# Antibody Fv design against a bacterial KTSC domain-containing protein

The starting design is an antibody Fv with no well-defined position on its target, a bacterial KTSC domain-containing protein. Nothing here is measured: all structures and outcomes are computed predictions.

Target sequence: MKRLPVRSSNLSSIGYDEGVLEIEFKTRKIYQYHNVPNIVYEQLMSAQSHGKYFASNIKKSYSYSKLR

Starting design: VH: QVQLQESGAELVRPGASVKLSCKASGYTYTNDYINWVKQRPGQGLEWIGNIFPGNGITNYNQKFKDKATLTVDKSSNTAYIQLSSPTSEDSAVYYCTRLDRRPLYWGQGTTLTVSA VL: DIQLTQSPALMSASPGEKVTMTCSASSSVGNMYWYQQKPRSSPKPWIYLTSKLISGVPARFSGSGSGTSYSLTISSMEAEDAATYYCQQFLGLRITFGGGTKLELK

Modelled complex:
């Protein structure tokens, strides 16, 4: 999945494809969040703080898989 | 072209089971949430809940968790809302919507009338 | 859940007047969405991501805000703008609507 780099203290890059939100963290760990609405991805990418939005709206709201 | 086709108007007696339908076409049905919204005459919009057709996971507004049951039939691309023990307070227009991505779509609404 | 409070509940404006209505959230949200609804019609998407107009929406409309305070503005009222306007937000998988502002032609 192609990811876009972001400015964040905790997140390195973010990608989205058909309900799957993929996040690379500064630790280089990569998680995929499932069944994520596209509108949530749009809100995340438009947020003043990607990390704060992720923690508040995504981290505990969706099932996920760890890729590495 | 995305379309959300809702079932026709319903007139039911109090307590009679009612199930409204919403058939989706023009996109990959399993990948976008279907939301249900209630609007009583002359009143605002209330979110009832949503369902993810791909796996059937539902989320409900607490107000409606004991009133509404959301289901899907993936083979017909149809979502359903079933209302338990209808009363006059359930008389409203019920919209199915796709709000996950643009373009955003609202069905035309199904009018439910619950009368003695 | 986040509560959205729209003000005023009812307002009127003459053609050419500037119209501003507000939507307040009980806690900070990232963006606001707006819908226009006319009688006997489903709500129509109007403004998304706080300030972006849906295709076909007249340029006299604008949206602004951040945090807990958002607004919809019509720079010059037209007769066809008489409608009820609803704000909406997403929190994870959950949705909240405001109570609506009914805008009438004076």
């Amino acid at each position: 999945m192609k990811r876009l780099p972001v400015r964040s203290s905790n997140l390195s890059s973010i990608g989205y494809d058909e309900g799957v939100l993929e996040i690379e963290f500064k630790t280089r760990k990569i998680y995929q969040y499932h069944n994520v609405p596209n509108i949530v991805y749009e809100q995340l990418m438009s947020a003043q703080s990607h990390g704060k939005y992720f923690a508040s709206n995504i981290k505990k709201s969706y099932s996920y898989s760890k890729l590495r | 072209q995305v379309q959300l086709q809702e079932s026709g108007a319903e007139l039911v007696r109090p307590g009679a089971s009612v199930k409204l339908s919403c058939k989706a076409s023009g996109y990959t049905y399993t990948n976008d949430y279907i939301n249900w919204v209630k609007q009583r005459p002359g009143q605002g919009l209330e979110w009832i809940g949503n369902i993810f057709p791909g796996n059937g996971i539902t989320n409900y507004n607490q107000k409606f968790k004991d009133k509404a049951t959301l289901t899907v039939d993936k083979s017909s691309n149809t979502a359903y809302i079933q209302l338990s023990s209808p009363t006059s307070e359930d008389s409203a227009v019920y919209y199915c919507t796709r709000l996950d991505r643009r373009p955003l779509y609202w069905g035309q609404g199904t009018t439910l009338t619950v009368s003695a | 859940d986040i509560q959205l409070t729209q003000s005023p509940a009812l307002m009127s404006a003459s053609p050419g007047e500037k119209v501003t209505m507000t939507c307040s959230a009980s806690s900070s949200v990232g963006n606001m969405y707006w819908y226009q609804q006319k009688p006997r019609s489903s709500p129509k998407p109007w403004i998304y991501l706080t300030s972006k107009l849906i295709s076909g929406v007249p340029a006299r409309f604008s949206g602004s805000g951040s945090g807990t305070s958002y607004s919809l503005t019509i720079s010059s009222m037209e007769a066809e703008d008489a409608a009820t306007y609803y704000c909406q937000q997403f929190l994870g998988l959950r949705i909240t609507f405001g109570g609506g502002t009914k805008l009438e032609l004076k």

Binder residues carry H: for the heavy chain or L: for the light chain, and residues without a prefix belong to the target. Numbering runs sequentially along each chain and follows no antibody scheme. Each mutant is built from and compared with the incumbent, the best design so far.

## The CDR loops of both chains

H:L99P puts proline into CDR-H3, where H:Leu99 has no assignable contacts. The swap is expected to hurt. The Fv still has no settled position, so although proline restricts a loop's backbone, no contact explains the result.

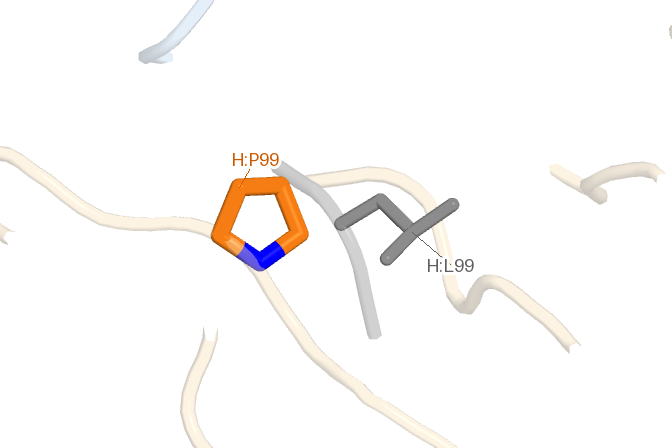
H:L99P, with the old side chain gray and the new one orange; target residues, blue in the close-ups, are too distant to be drawn here. The close-ups each come from a single predicted structure, whose polar contacts are dashed; some don't hold up in repeat predictions, and the text doesn't count them.

H:I57Y + L:L49P + L:L91F places aromatic rings in CDR-H2 and CDR-L3 and a proline in CDR-L2, replacing aliphatic residues with no known partners. This mutant is predicted to bind worse. Its placement remains uncertain, and the swaps cannot be judged separately.

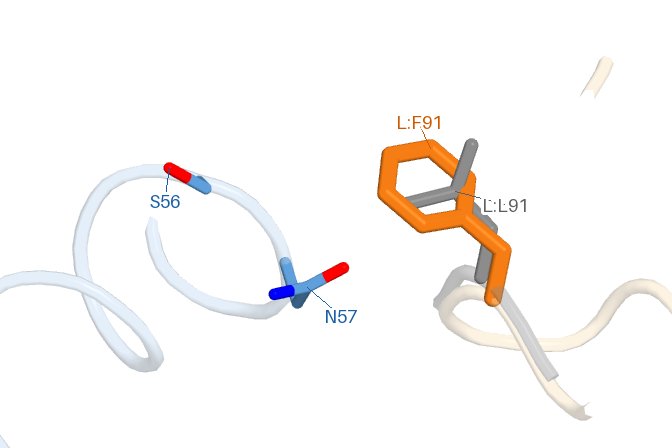
L:L91F, shown with target Ser56 and Asn57.

H:L99T + H:D100A + L:L93Y shortens two CDR-H3 side chains, removing a negative charge, and adds a ring to CDR-L3. The old residues again have no defined contacts. The combination is computed to be unfavorable, with no reliable arrangement from which to infer why.

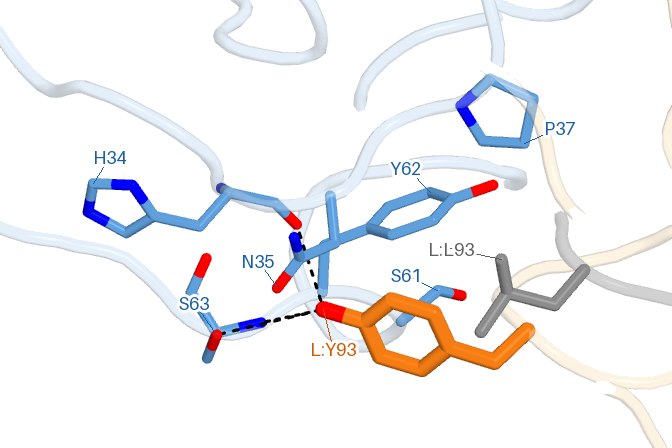
L:L93Y, with target residues including Asn35, Pro37 and Tyr62.

L:N31D + L:I54A + L:F90L alters every light-chain loop of the unplaced Fv, adding an acid and trimming hydrophobic side chains. It is predicted to impair binding. The complex is still too uncertain to interpret, and the starting design remains the incumbent.

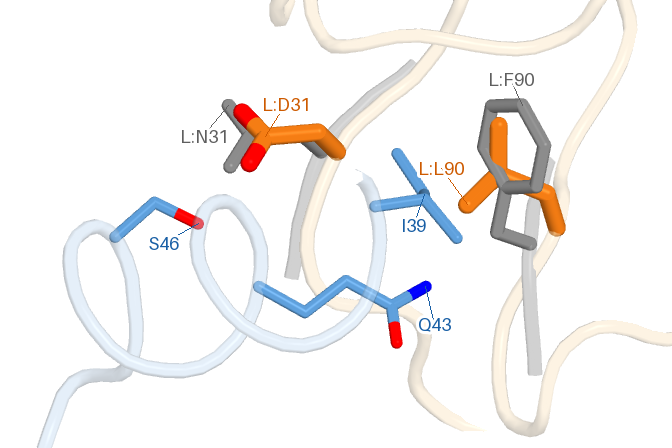
L:F90L and L:N31D near target Ile39, Gln43 and Ser46, with the old binder laid onto the new pose.

H:F52H + L:G92L makes a CDR-H2 ring more polar and gives a CDR-L3 glycine a hydrophobic side chain. Neither old residue has an established partner. The modelled interface improves greatly, and this mutant becomes the incumbent. The Fv now takes a definite position, with H:His52 against Asn35 in a target loop and L:Leu92 against Asn57 in a helix. Leucine may add packing surface and limit loop flexibility, while histidine may suit its polar neighbor, but the credit belongs to the pair.

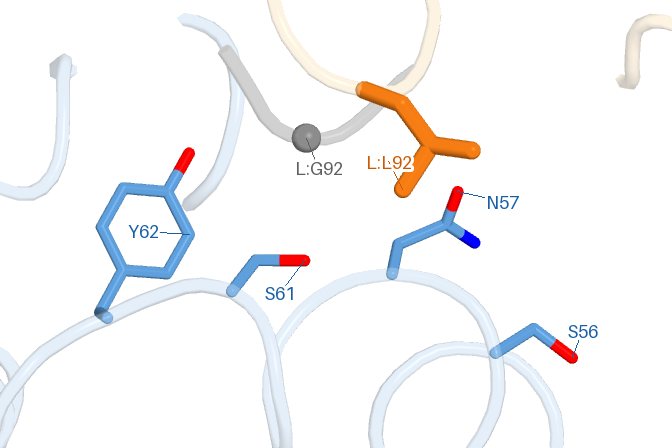
L:G92L, shown with target Ser56, Asn57, Ser61 and Tyr62.

## CDR-L1, CDR-H3 and the helix around Gln43

L:N31F replaces a CDR-L1 asparagine that hydrogen-bonds to Ser46. The mutant is predicted to bind better, and the swap is carried forward. L:Phe31 lies across Gln43, Ser46 and Ala47 at the end of the helix. A broad ring covering this patch is probably worth more than a hydrogen bond for which water can compete.

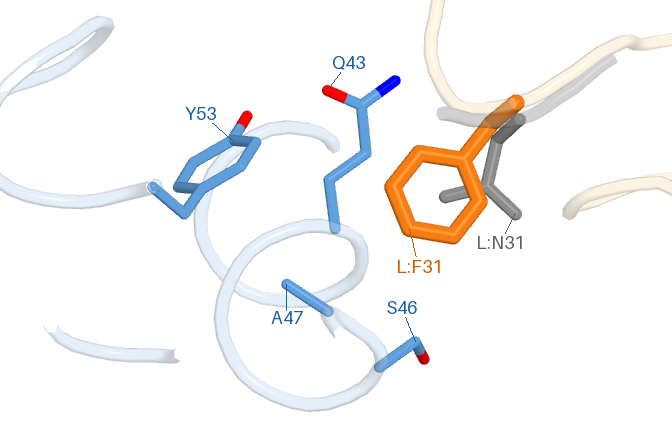
L:N31F, shown with target Gln43, Ser46, Ala47 and Tyr53.

H:G54Y + H:R102G + L:F90Y changes three loops. H:Gly54 has no lasting contact, H:Arg102 forms a salt bridge with Glu42, and L:Phe90 rests on Ile39 and Val40 while its backbone hydrogen-bonds to Gln43. The modelled interface deteriorates. H:Gly102 only grazes Asn38 and Ile39, L:Tyr90 keeps Ile39 and Gln43 but loses Val40, and H:Tyr54 finds no partner. H:His52 and H:Asp100 also lose contacts, though H:Tyr29, H:Asn31 and H:Leu99 gain some. The missing salt bridge and reduced cover of Val40 are plausible costs.

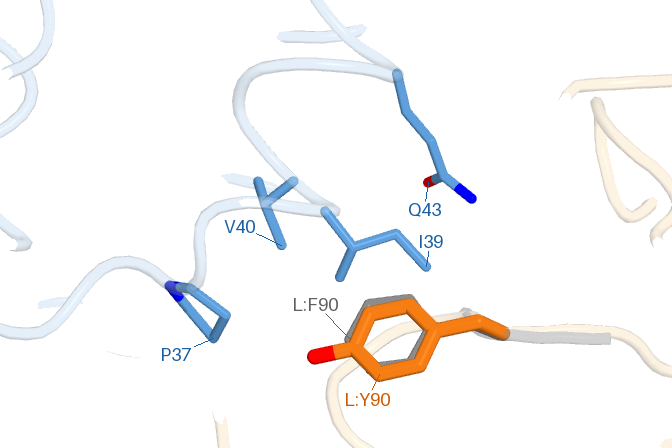
L:F90Y, shown with target Pro37, Ile39, Val40 and Gln43.

L:Y33L + L:L93G replaces a tyrosine that lies against Ile39 and hydrogen-bonds to Gln43, along with a leucine that touches Pro37 and Tyr62. The pair is computed to be strongly unfavorable. The Fv loses its defined position altogether, which suggests that at least one of these side chains anchors it. Leucine cannot supply tyrosine's hydroxyl, and glycine has no side chain to offer the target's rings.

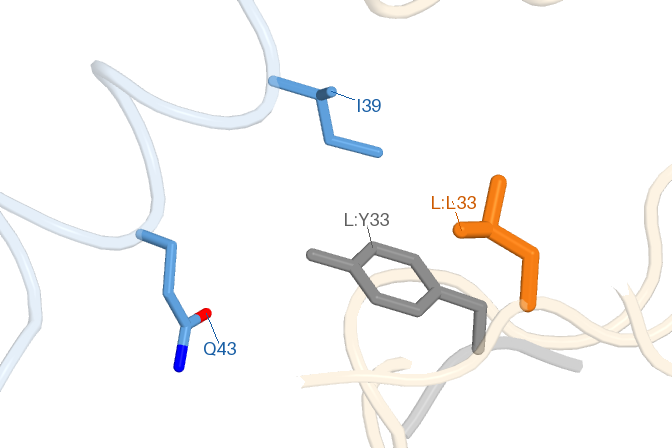
L:Y33L, shown with target Ile39 and Gln43.

H:D100L + L:F31T acts at both ends of the helix. H:Asp100 touches Pro37 and hydrogen-bonds, backbone to backbone, with Asn38 and Ile39, while L:Phe31 covers Gln43, Ser46 and Ala47. This mutant is predicted to bind far worse. H:Leu100 meets Pro37 and Ile39 but loses the bond to Asn38, L:Thr31 reaches only Gln43, and H:His52 leaves Asn35. Given the earlier gain from phenylalanine, losing that ring probably accounts for part of the decline.

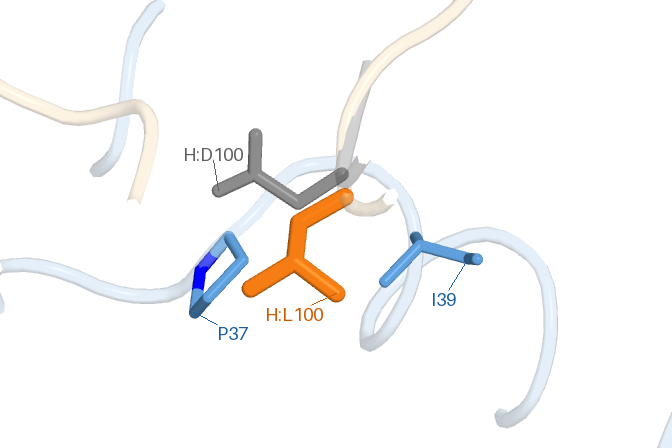
H:D100L, shown with target Pro37 and Ile39.

## The heavy-chain loops and their light-chain neighbors

H:N31R + H:R102Q moves a positive charge from CDR-H3 to CDR-H1. Beforehand, H:Asn31 hydrogen-bonds to the backbone of Glu18 and H:Arg102 pairs with Glu42. Predicted binding is about the same, so the incumbent stays. H:Arg31 forms a salt bridge with Glu18, whereas H:Gln102 only brushes Glu42 and H:Asp100 loses its backbone bond to Asn38. The gain and the losses may roughly cancel.

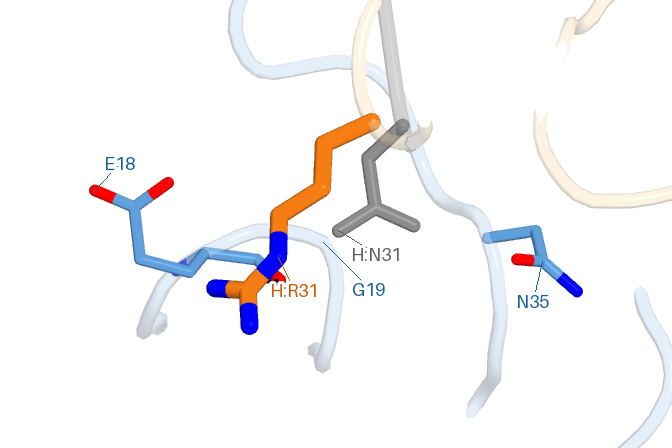
H:N31R, shown with target Glu18, Gly19 and Asn35.

H:L99P returns, now in a positioned Fv where H:Leu99 lightly touches Ile39. The swap is computed to be roughly neutral and is not kept. Proline makes no lasting contact, and H:Asp100 loses both its Pro37 packing and its backbone bonds to the target. H:Asp32 gains a hydrogen bond to the backbone of Asn38, which may compensate. The contacts of H:Asp100 thus appear replaceable.

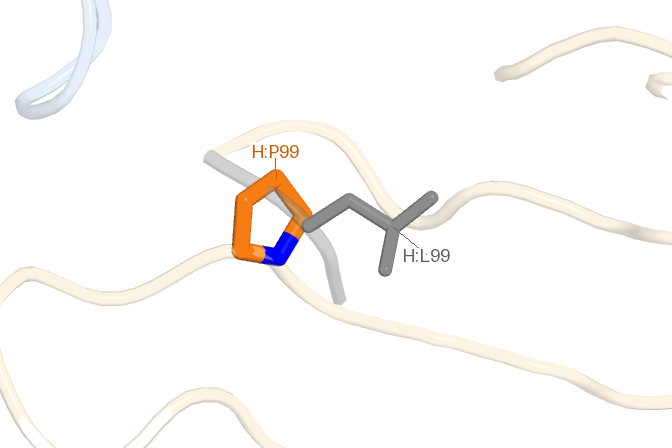
H:L99P, with no target residue near enough to be drawn.

H:R102Y + L:Y33R + L:L92F replaces the arginine paired with Glu42, the tyrosine on Ile39 and Gln43, and the leucine on Asn57. The modelled interface deteriorates sharply. H:Tyr102 lies against Ile39 and Glu42 without a salt bridge, L:Arg33 keeps only Ile39, and L:Phe92 touches Asn57 and Ser61. L:Phe90 gains Pro37 but loses its backbone bond to Gln43, while H:His52 leaves Asn35 and L:Leu49 leaves Glu42. The added packing apparently cannot make up for the lost polar interactions along the helix.

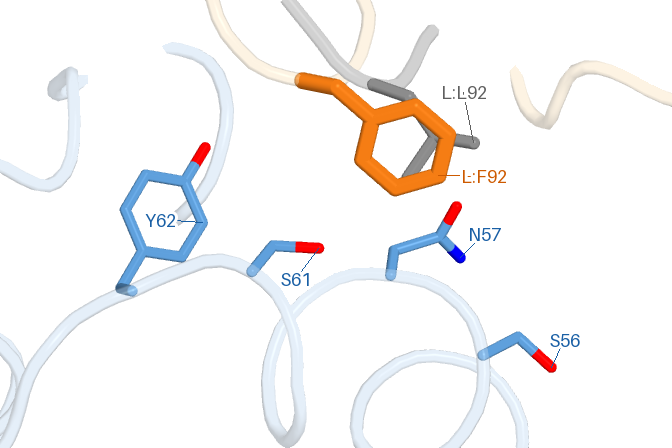
L:L92F, shown with target Ser56, Asn57, Ser61 and Tyr62.

H:Y33P + L:L93I changes residues that meet Pro37 from either chain, with L:Leu93 also touching Tyr62. The pair is expected to hurt. H:Pro33 still contacts Pro37, but L:Ile93 retains only Tyr62. Isoleucine branches closer to the backbone and may span this patch less well, although proline could also disturb CDR-H1.

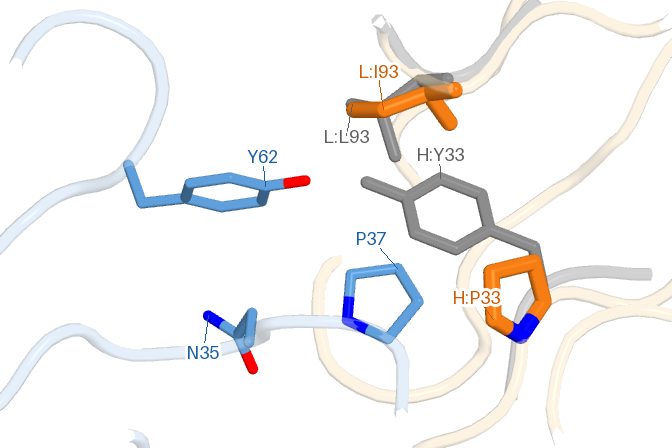
L:L93I and H:Y33P, shown with target Asn35, Pro37 and Tyr62.

## CDR-H3 and the flanks at Asn35 and Asn57

H:R101K + H:P103G + L:L91K alters the third loop of each chain. H:Arg101 forms a salt bridge with Glu18 and touches Asn38, H:Pro103 has no stable contact, and L:Leu91 grazes Asn57. The combination is predicted to improve binding and becomes the incumbent. H:Lys101 lies along Asn38 and Glu42, H:Gly103 brushes Ile39, and L:Lys91 still only grazes Asn57. H:Leu99 settles onto Ile39 as H:Asp100 gives up Pro37 and its backbone bonds to the target. Exchanging proline for glycine may let CDR-H3 fit the helix better, but no mutant tests that swap alone.

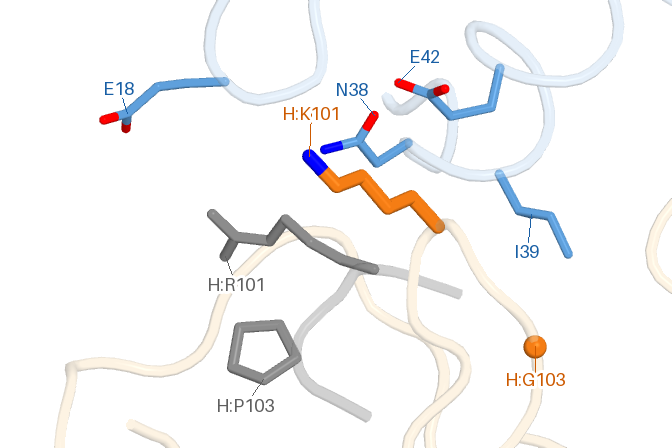
H:R101K and H:P103G, shown with target Glu18, Asn38, Ile39 and Glu42.

H:N55R + L:K91T changes peripheral residues that make only slight contact with Asn35 and Asn57, respectively. The mutant is predicted to bind about as well, and neither swap is kept. H:Arg55 rests against Asn35, L:Thr91 remains marginal, and the backbone of L:Phe90 regains a hydrogen bond to Gln43 that the incumbent lacks. Why these additions bring no clear benefit is not evident from the contacts.

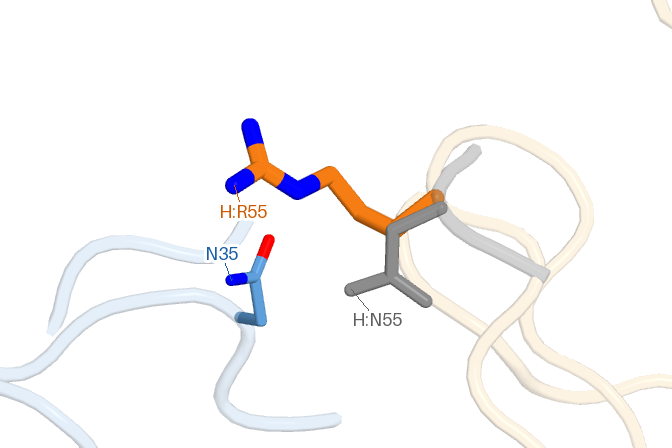
H:N55R, shown with target Asn35.

L:Y33Q + L:L92Y replaces the tyrosine that contacts Ile39 and bonds to Gln43, together with the leucine on Asn57. These swaps are computed to be unfavorable. L:Gln33 scarcely reaches either partner, and L:Tyr92 trades the Asn57 packing for a hydrogen bond to the backbone of Ser56. Elsewhere, H:Tyr33 and H:Asn55 gain hydrogen bonds with Asn35, and H:Leu99 meets Pro37. Losing L:Tyr33 is a likely cost, consistent with the leucine and arginine mutants at that position.

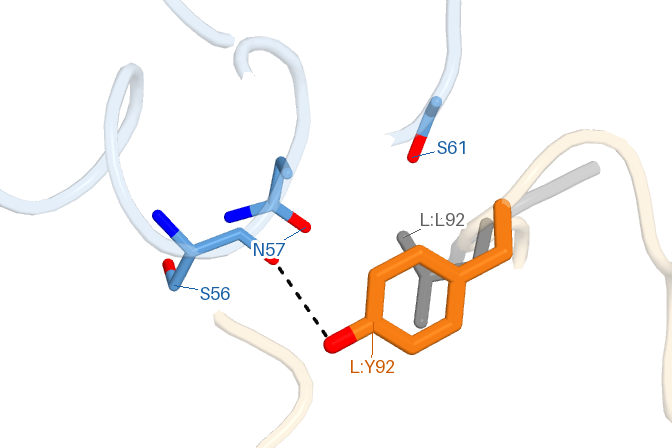
L:L92Y, shown with target Ser56, Asn57 and Ser61.

H:K101R restores arginine where lysine lies against Asn38 and Glu42. It is expected to make little difference, and lysine stays. Arginine takes the same partners without recovering its salt bridge to Glu18. Either long, basic side chain seems to serve, so the earlier gain probably owes more to H:P103G, L:L91K or both.

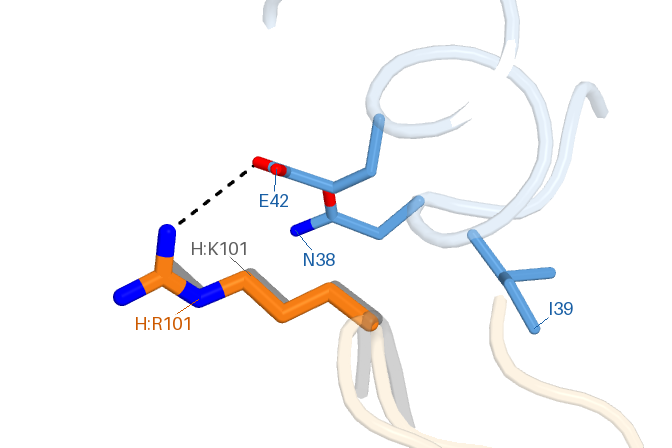
H:K101R, shown with target Asn38, Ile39 and Glu42.

## The whole interface

The best design carries H:F52H + H:R101K + H:P103G + L:N31F + L:L91K + L:G92L. It has a confidently modelled interface and is predicted to bind far better than the start.

Final design: VH: QVQLQESGAELVRPGASVKLSCKASGYTYTNDYINWVKQRPGQGLEWIGNIHPGNGITNYNQKFKDKATLTVDKSSNTAYIQLSSPTSEDSAVYYCTRLDKRGLYWGQGTTLTVSA VL: DIQLTQSPALMSASPGEKVTMTCSASSSVGFMYWYQQKPRSSPKPWIYLTSKLISGVPARFSGSGSGTSYSLTISSMEAEDAATYYCQQFKLLRITFGGGTKLELK

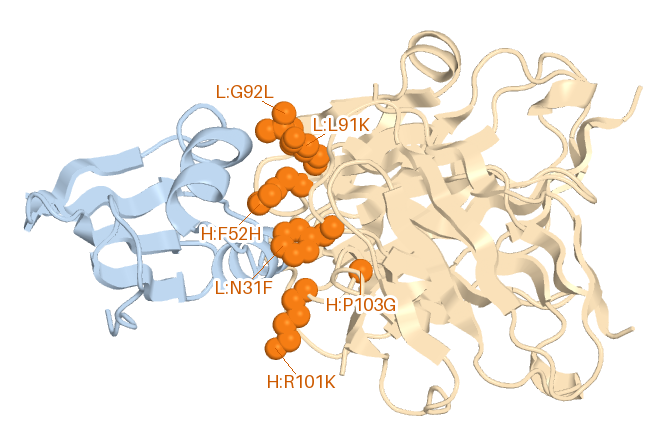
The final complex, with the target pale blue, the binder pale orange and the side chains that differ from the start as orange spheres.

The predictions favor aromatic and aliphatic cover of the target helix from Asn38 to Ser46, supplied largely by the light chain. The clearest case is L:Phe31, whose benefit is isolated by a single swap and whose ring ends up against Gln43, Ser46, Ala47 and Tyr53. L:Tyr33 combines a ring for Ile39 with a hydrogen bond to Gln43, L:Phe90 covers Ile39 and Val40, and L:Leu49 meets Gln43 and Ser46. Beside the helix, leucines are favored, with L:Leu92 on Asn57 and L:Leu93 spanning Pro37 and Tyr62.

In the heavy chain, the favored arrangement puts H:Asn31 against Gly19 and Asn35, H:Tyr33 on Pro37 and H:Leu99 on Ile39. Lysine or arginine suits H:101, along Asn38 and Glu42, and flexibility at H:103 may help.

The predictions argue against shrinking L:Phe31, replacing L:Tyr33 or L:Leu93, putting aromatics at L:92, or removing H:Arg102 without a compensating interaction. These cautions come from combined swaps, so each is tentative on its own. They also give little reason to pursue extra contact around Asn35 at the expense of close packing on the helix.